# Variants of a minibinder against molybdenum cofactor guanylyltransferase

The target was molybdenum cofactor guanylyltransferase from Gammaproteobacteria.

Target sequence: MTAVILAGGMGRRMGGKDKGLVELKGRPLVAHVIEAIEPQVSHLLINANRNQPAYARFGHPVLSDELEGFQGPLAGILAAMKKAPTPLLLVVPCDVPRPPADLGARLWRAMADADAEIAVAHDGDRLQPVHALITTALSGDLASYLGSGKRKIDHWYAQHRMAVVNFSDRPEAFVNINTLDERNELEGGGQDR

Starting binder sequence: MTADILIPVDDDGRTVEVPGYVDTSPDGLVTLVLDPQGSDDKAADLFEQAIAIFFEYERRRRQ

A model of the two together, with the target as the first chain:
């Protein structure tokens, strides 16, 4: 199993800041995600379209989107599929610093039991499309999808046999950095955590 | 061949027809398996609805 941390092209909500390098408790977000995901996989990749030297310091291969006019997470997923030395790719975002310790194992079991090509986490409240396990055998299909000008991840998933995996027993594992910052401000924003 | 599976969405017996099935993992947590059955652009809307309805129902059942 190979993981890719998507640290590039995640959108513009951080005001142009590189979200993966934003600090939480004195460490970049990507470092928190690496710590949680590295024990779950045999290989780990970082997808970043800027600040590649900064990401390379974490000791894992750094991939950029090689597609012209990059849009959305599927471009980074395709780049990772082409580089992955294993048949399964675990996808995680850089802005959710506390992913489940059993993410890879639960997605894999559901994929195997359902004979699915894609397994995607659901946190009990909503789908988590960038917490997914995908067979690299779909790389040609994904390349064709992107080549047709399409880019929506949920629409691409819906073209394949998919397992939606219940993670409602892990409700805090999918809380992103923006939500964590909002909670800290409402609670007084102290450093006593 | 396709299998449209009736997924329960409330206690009153209301169901949604979806191309797929429900599977229970060894841990007792429920997995929704969705199969596009060669469907085109309609599959995305159907999957979104099925996911939303099923997991809302499942949340209520677990409380």
């Amino acid at each position: 199993m190979t993981a890719v941390i998507l640290a590039g092209g995640m959108g513009r909500r951080m005001g142009g800041k590189d979200k993966g390098l934003v600090e939480l408790k004195g460490r970049p977000l990507v470092a928190h995600v690496i710590e949680a995901i590295e024990p779950q996989v045999s290989h780990l990749l970082i997808n970043a379209n800027r600040n590649q030297p900064a990401y390379a310091r974490f000791g894992h291969p750094v991939l950029s989107d090689e597609l012209e006019g990059f849009q959305g997470p599927l471009a980074g997923i395709l780049a990772a599929m082409k580089k992955a030395p294993t048949p399964l790719l675990l996808v995680v975002p850089c802005d959710v610093p506390r992913p489940p310790a059993d993410l890879g194992a639960r997605l894999w079991r559901a994929m195997a039991d359902a004979d699915a090509e894609i397994a995607v986490a659901h946190d009990g409240d909503r789908l988590q499309p960038v917490h997914a396990l995908i067979t690299t055998a779909l790389s040609g299909d994904l390349a064709s999808y992107l080549g047709s000008g399409k880019r929506k991840i949920d629409h691409w998933y819906a073209q394949h046999r998919m397992a939606v995996v219940n993670f409602s027993d892990r409700p805090e594992a999918f809380v992103n950095i923006n939500t964590l910052d909002e909670r800290n401000e409402l609670e007084g924003g102290g450093q006593d955590r | 061949m396709t299998a449209d599976i009736l997924i329960p969405v409330d206690d009153d017996g209301r169901t949604v027809e979806v191309p797929g099935y429900v599977d229970t993992s060894p841990d007792g947590l429920v997995t929704l398996v969705l199969d596009p059955q060669g469907s085109d652009d309609k599959a995305a809307d159907l999957f979104e609805q099925a996911i939303a309805i099923f997991f809302e129902y499942e949340r209520r059942r677990r409380q």

All structures and binding outcomes were computed predictions, not measurements.

## F55I

Binder F55, in the helix, rested against target H122, V164 and N166. The F55I variant's engagement with the target was predicted to remain steady, and the starting design stayed the parent sequence. Isoleucine kept H122 and exchanged the other partners for target G124, D125 and R126, which may have offset the loss.

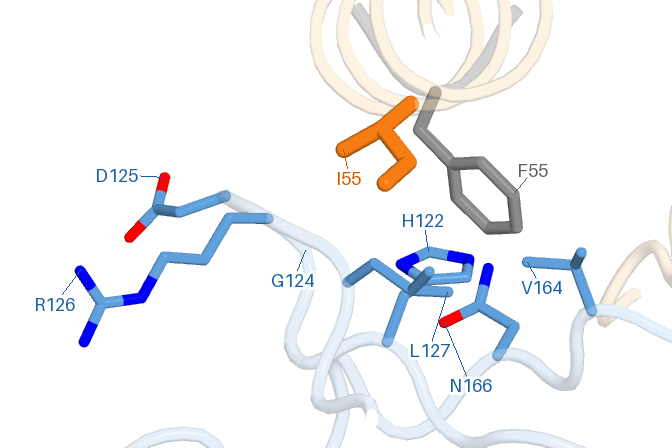
F55I, with the old side chain in gray, the new one in orange and target residues, including H122, D125 and V164, in blue. These views use one predicted model apiece and draw its polar contacts as dashes; the discussion ignores those that don't recur across predictions.

## D23I

Binder D23, in the second strand, lay near the similarly charged target D113. The D23I variant's predicted affinity increased, and it became the parent sequence. Isoleucine packed against target D113 and A114, probably turning a repulsion between carboxylates into a favorable contact.

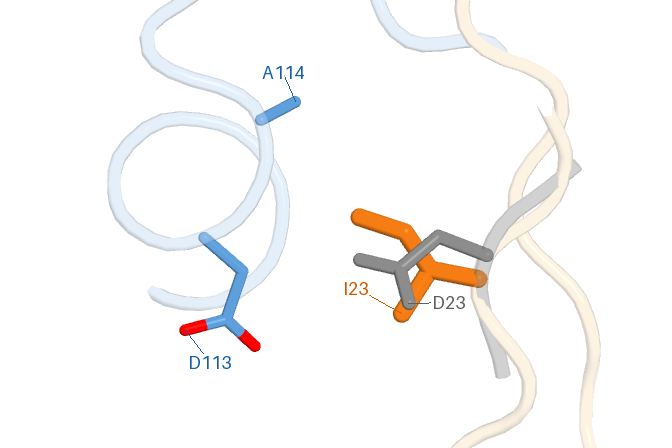
D23I beside target D113 and A114.

## E48M

Binder E48, in the helix, had no lasting contact with the target. The E48M variant was modelled as an equivalent binder and was not carried forward. Methionine met target D154, and binder D45 gained a hydrogen bond to target H155. Lost contacts with target G124, L127 and M162 may have cancelled these gains.

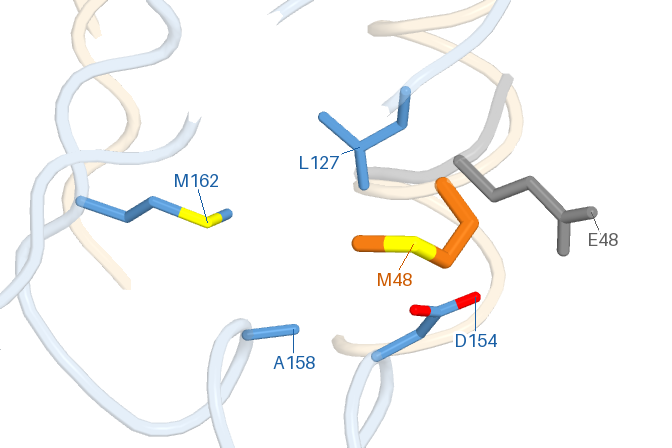
E48M with target L127, D154, A158 and M162.

## V33W

Binder V33, in the third strand, sat against A114 in a target helix. The V33W variant's engagement was predicted to fade sharply, and valine was kept. The variant could not be placed reliably on the target. The indole was probably too large for a site flanked by binder L32 and L34, whose backbones paired with a target strand.

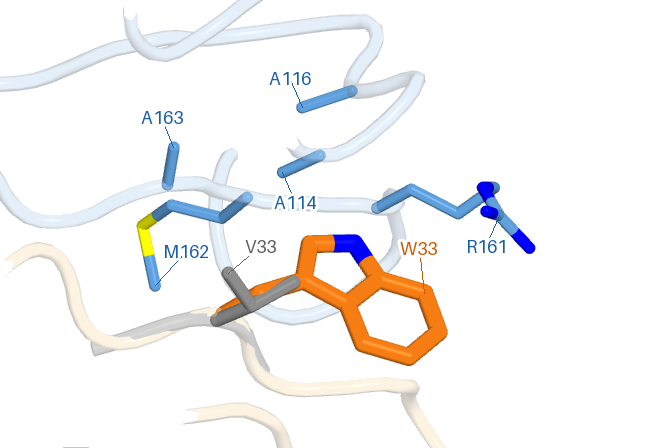
V33W with target A114, A116 and R161 to A163.

## V33F

The same valine, next to target A114, was replaced by phenylalanine. The V33F variant's computed affinity decreased, leaving the parent sequence unchanged. The ring reached target A114, A116, R161 and M162, but binder Y21, T31 and I51 lost their respective contacts with target R161, A163 and L127. Added bulk seemed to gain local contact at the expense of the surrounding fit.

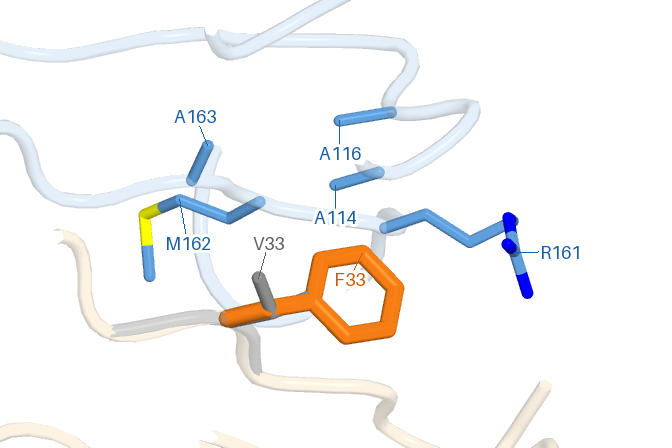
V33F with target A114, A116 and R161 to A163.

## L34V

Binder L34, in the third strand, shared a backbone hydrogen bond with target M162. The L34V variant was predicted to be an impaired binder and was set aside. The hydrogen bond survived, but binder F47 and I51 lost contact with target M162 and L127, respectively. Leucine may have helped position the binder helix.

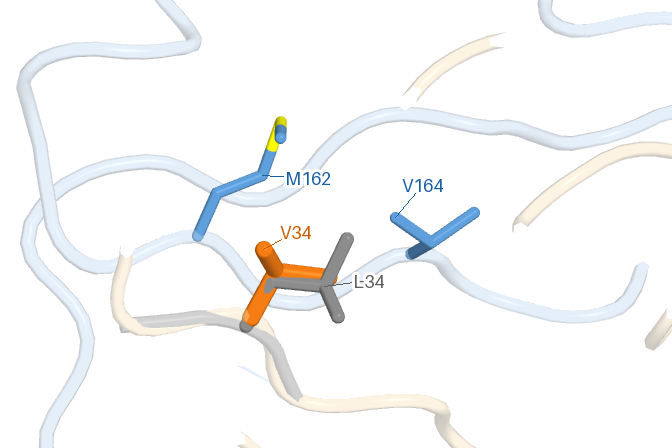
L34V beside target M162 and V164.

## T31W

Binder T31, in the third strand, lay against target A163 and V165. The T31W variant's engagement was expected to weaken, and threonine was retained. Tryptophan kept V165 and reached target R109, A110 and D113, while binder I23 lost its contact with D113. The large ring may have crowded the space beside the target helix.

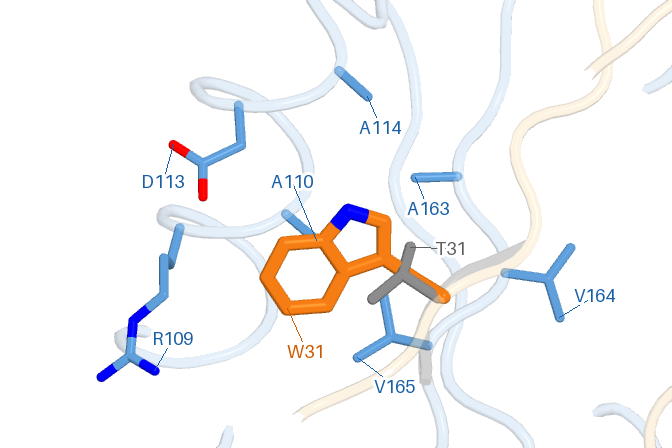
T31W with target residues including R109, A110, D113 and V165.

## T31L

Leucine was also tried in place of binder T31, the neighbor of target A163 and V165. The T31L variant's predicted affinity fell steeply, and it was dropped. No dependable bound arrangement emerged. Both replacements were larger than threonine and lacked its β-branch and hydroxyl, so any of these features could have mattered; size alone did not explain why leucine fared worse.

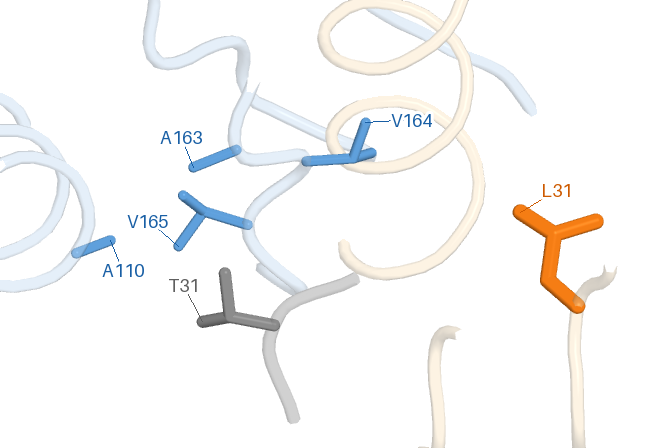
T31L laid onto the parent sequence's pose, with target A110 and A163 to V165.

## F47V

Binder F47, in the helix, contacted target A158 and M162. The F47V variant was modelled as a greatly improved binder and became the parent sequence, carrying D23I with it. Valine touched only A158, but binder S39 and D41 gained hydrogen bonds to target Q159 and H155, and binder V33 reached target R161. The smaller side chain probably let this region settle closer, outweighing a lost hydrogen bond between binder R62 and target S168.

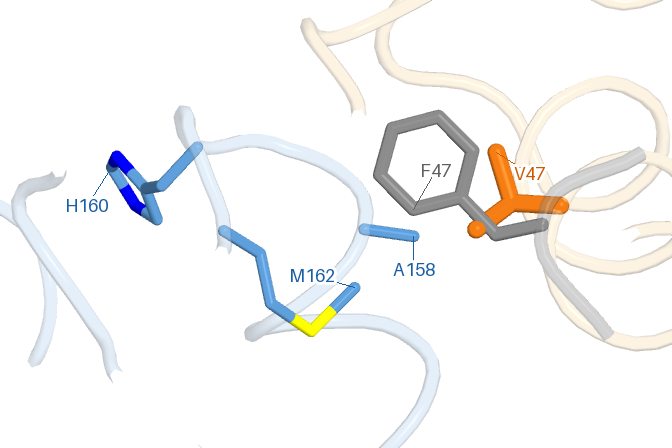
F47V with target A158, H160 and M162.

## G38Y

Binder G38, in the loop before the helix, only grazed target A158 and Q159. The G38Y variant's engagement was predicted to fade, and glycine stayed. Tyrosine added no substantial contact. Binder P36 moved from target Q159 and H160 to A158, and binder S39 lost its hydrogen bond, suggesting a distorted loop.

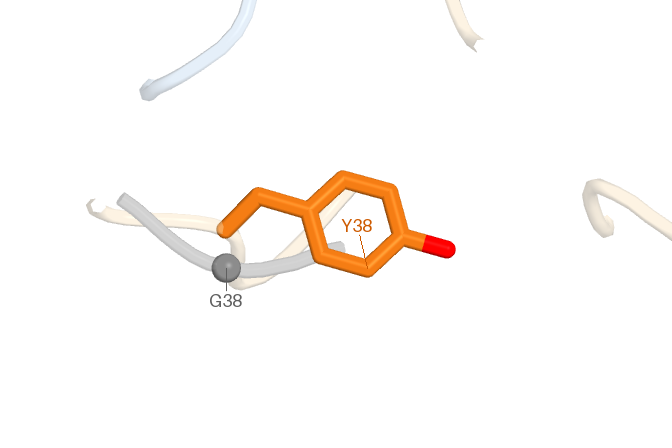
G38Y, with no target residue close enough to be drawn.

## G38R

The same glycine, at the fringe of target A158 and Q159, was replaced by arginine. The G38R variant's computed affinity decreased greatly, and it was not kept. Arginine remained peripheral, and despite gains elsewhere, binder P36 again lost target Q159 and H160. The loop may have depended on glycine's backbone freedom.

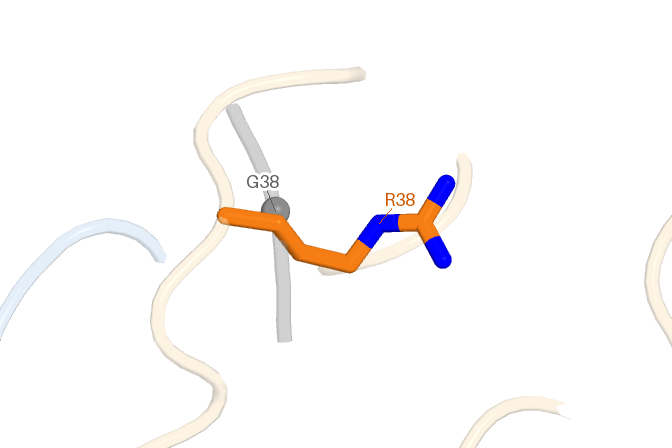
G38R, with no target residue near enough to appear.

## R59Y

Binder R59, late in the helix, made only glancing contact with target G124 in the parent sequence. The R59Y variant was predicted to be a severely impaired binder and was discarded. Tyrosine found no consistent partner. Arginine had formed a salt bridge with target D125 in the starting design, so charge may have mattered, but the contacts did not explain so large a loss.

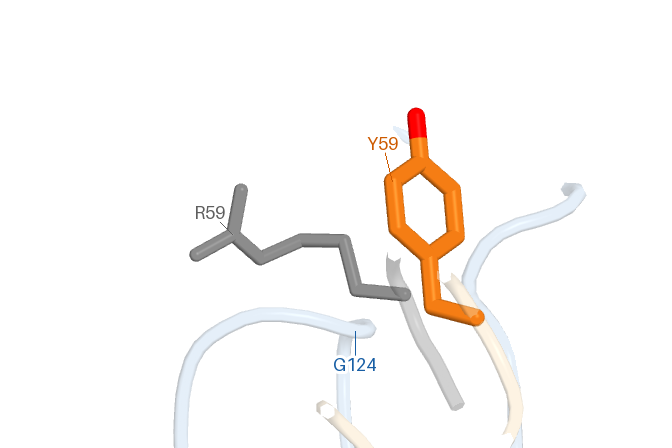
R59Y near target G124.

## I51S

Binder I51, in the helix, packed against target V164. The I51S variant's engagement was expected to fall away sharply, and isoleucine was retained. The placement of the variant was uncertain. Small, polar serine probably could not supply the hydrophobic cover that isoleucine gave the target strand.

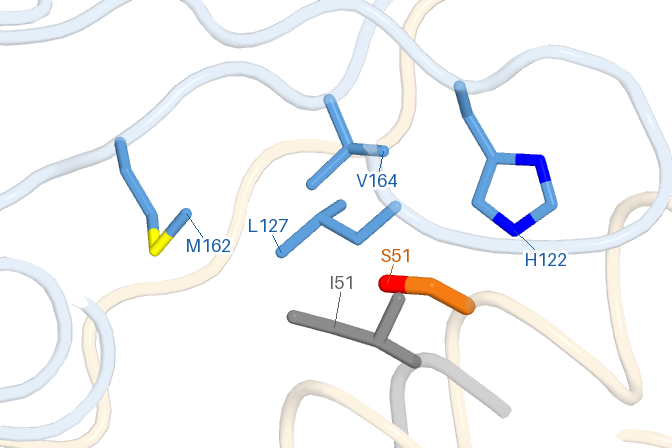
I51S with target H122, L127, M162 and V164.

## S39Y

Binder S39, in the loop, touched target Q159 and made a backbone hydrogen bond to it. The S39Y variant's modelled affinity decreased, and the parent sequence stood. Tyrosine merely brushed target A158, and binder D41 lost its hold on target H155. The ring likely disturbed the approach of the loop and the start of the helix.

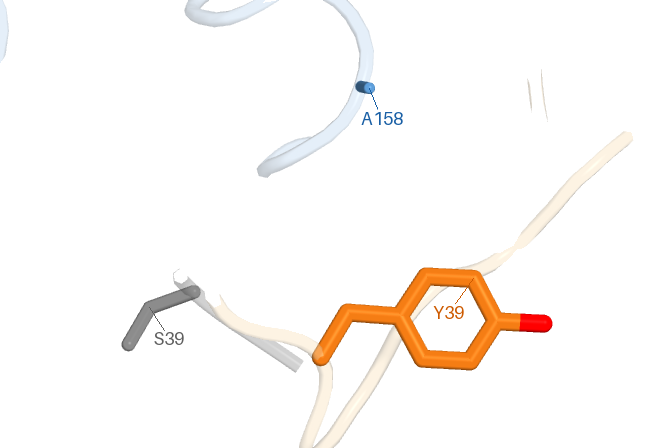
S39Y near target A158, with the old binder laid onto the new pose.

## Y21R

Binder Y21, in the second strand, hydrogen-bonded to the backbone of target A114 and to target R161, against which it also lay. The Y21R variant was predicted to be an improved binder and became the parent sequence. Arginine kept the bond to A114 but brought a like charge near R161, so the local contacts did not explain the gain. A new contact between binder L29 and target R106 may have contributed.

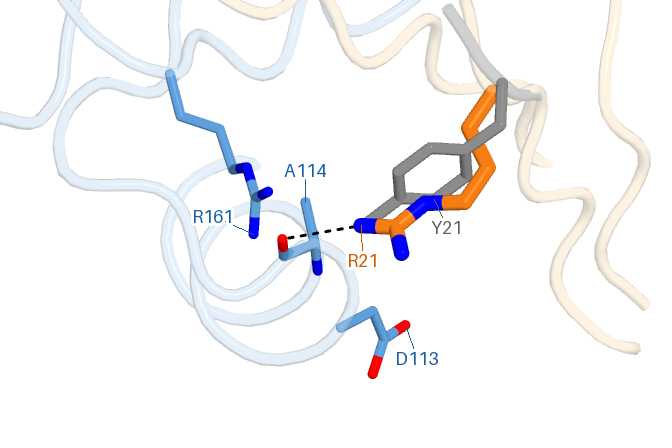
Y21R with target D113, A114 and R161.

## S39W

Binder S39 still formed its backbone hydrogen bond to target Q159. The S39W variant's engagement was predicted to weaken, and serine was kept. Tryptophan made no stable contact, binder P36 left target Q159 and H160, and binder D41 traded its hydrogen bond to target H155 for a salt bridge with target K150. As with tyrosine, a bulky ring appeared to displace the loop.

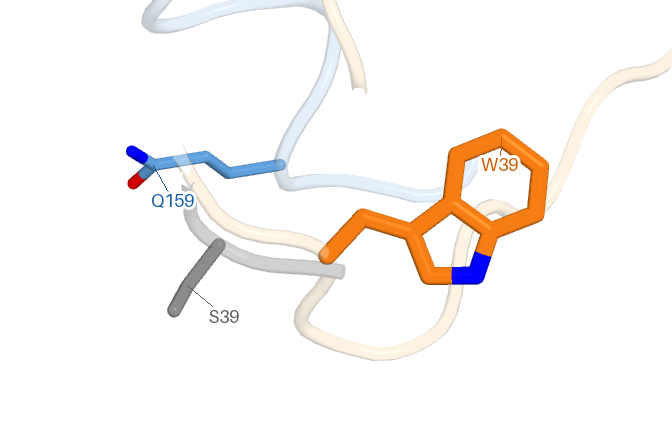
S39W near target Q159.

## Final design: Y21R, D23I and F47V

The best design carried these three replacements and was predicted to bind far better than the starting design, with a confidently modelled interface.

Final binder sequence: MTADILIPVDDDGRTVEVPGRVITSPDGLVTLVLDPQGSDDKAADLVEQAIAIFFEYERRRRQ

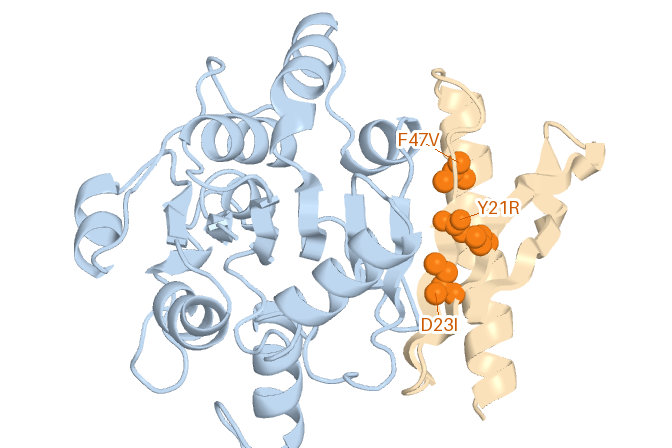
The final complex, with the target in pale blue, the binder in pale orange and the side chains from Y21R, D23I and F47V as orange spheres.

The predictions favored a binder that paired with the target's strand, through backbone hydrogen bonds from binder V30, L32 and L34 to target N166, V164 and M162. Compact T31 and V33 suited this binder strand, and leucine was preferred to valine at 34. Facing target D113 and A114, binder position 23 did better hydrophobic than acidic, and position 21 did better with arginine than tyrosine.

In the binder helix, the predictions favored a small hydrophobic residue at 47 against target A158, and isoleucine at 51 against target L127 and V164. Binder position 55 accepted phenylalanine or isoleucine, 48 accepted glutamate or methionine, and 59 strongly preferred arginine to tyrosine. Small residues at 38 and 39 appeared to preserve the loop's fit around target H155, Q159 and H160.

The changes to avoid were larger side chains at binder positions 31, 33, 38 and 39, and a small polar one at 51. Extra contacts from a bulky residue did not raise predicted affinity when neighboring contacts were lost.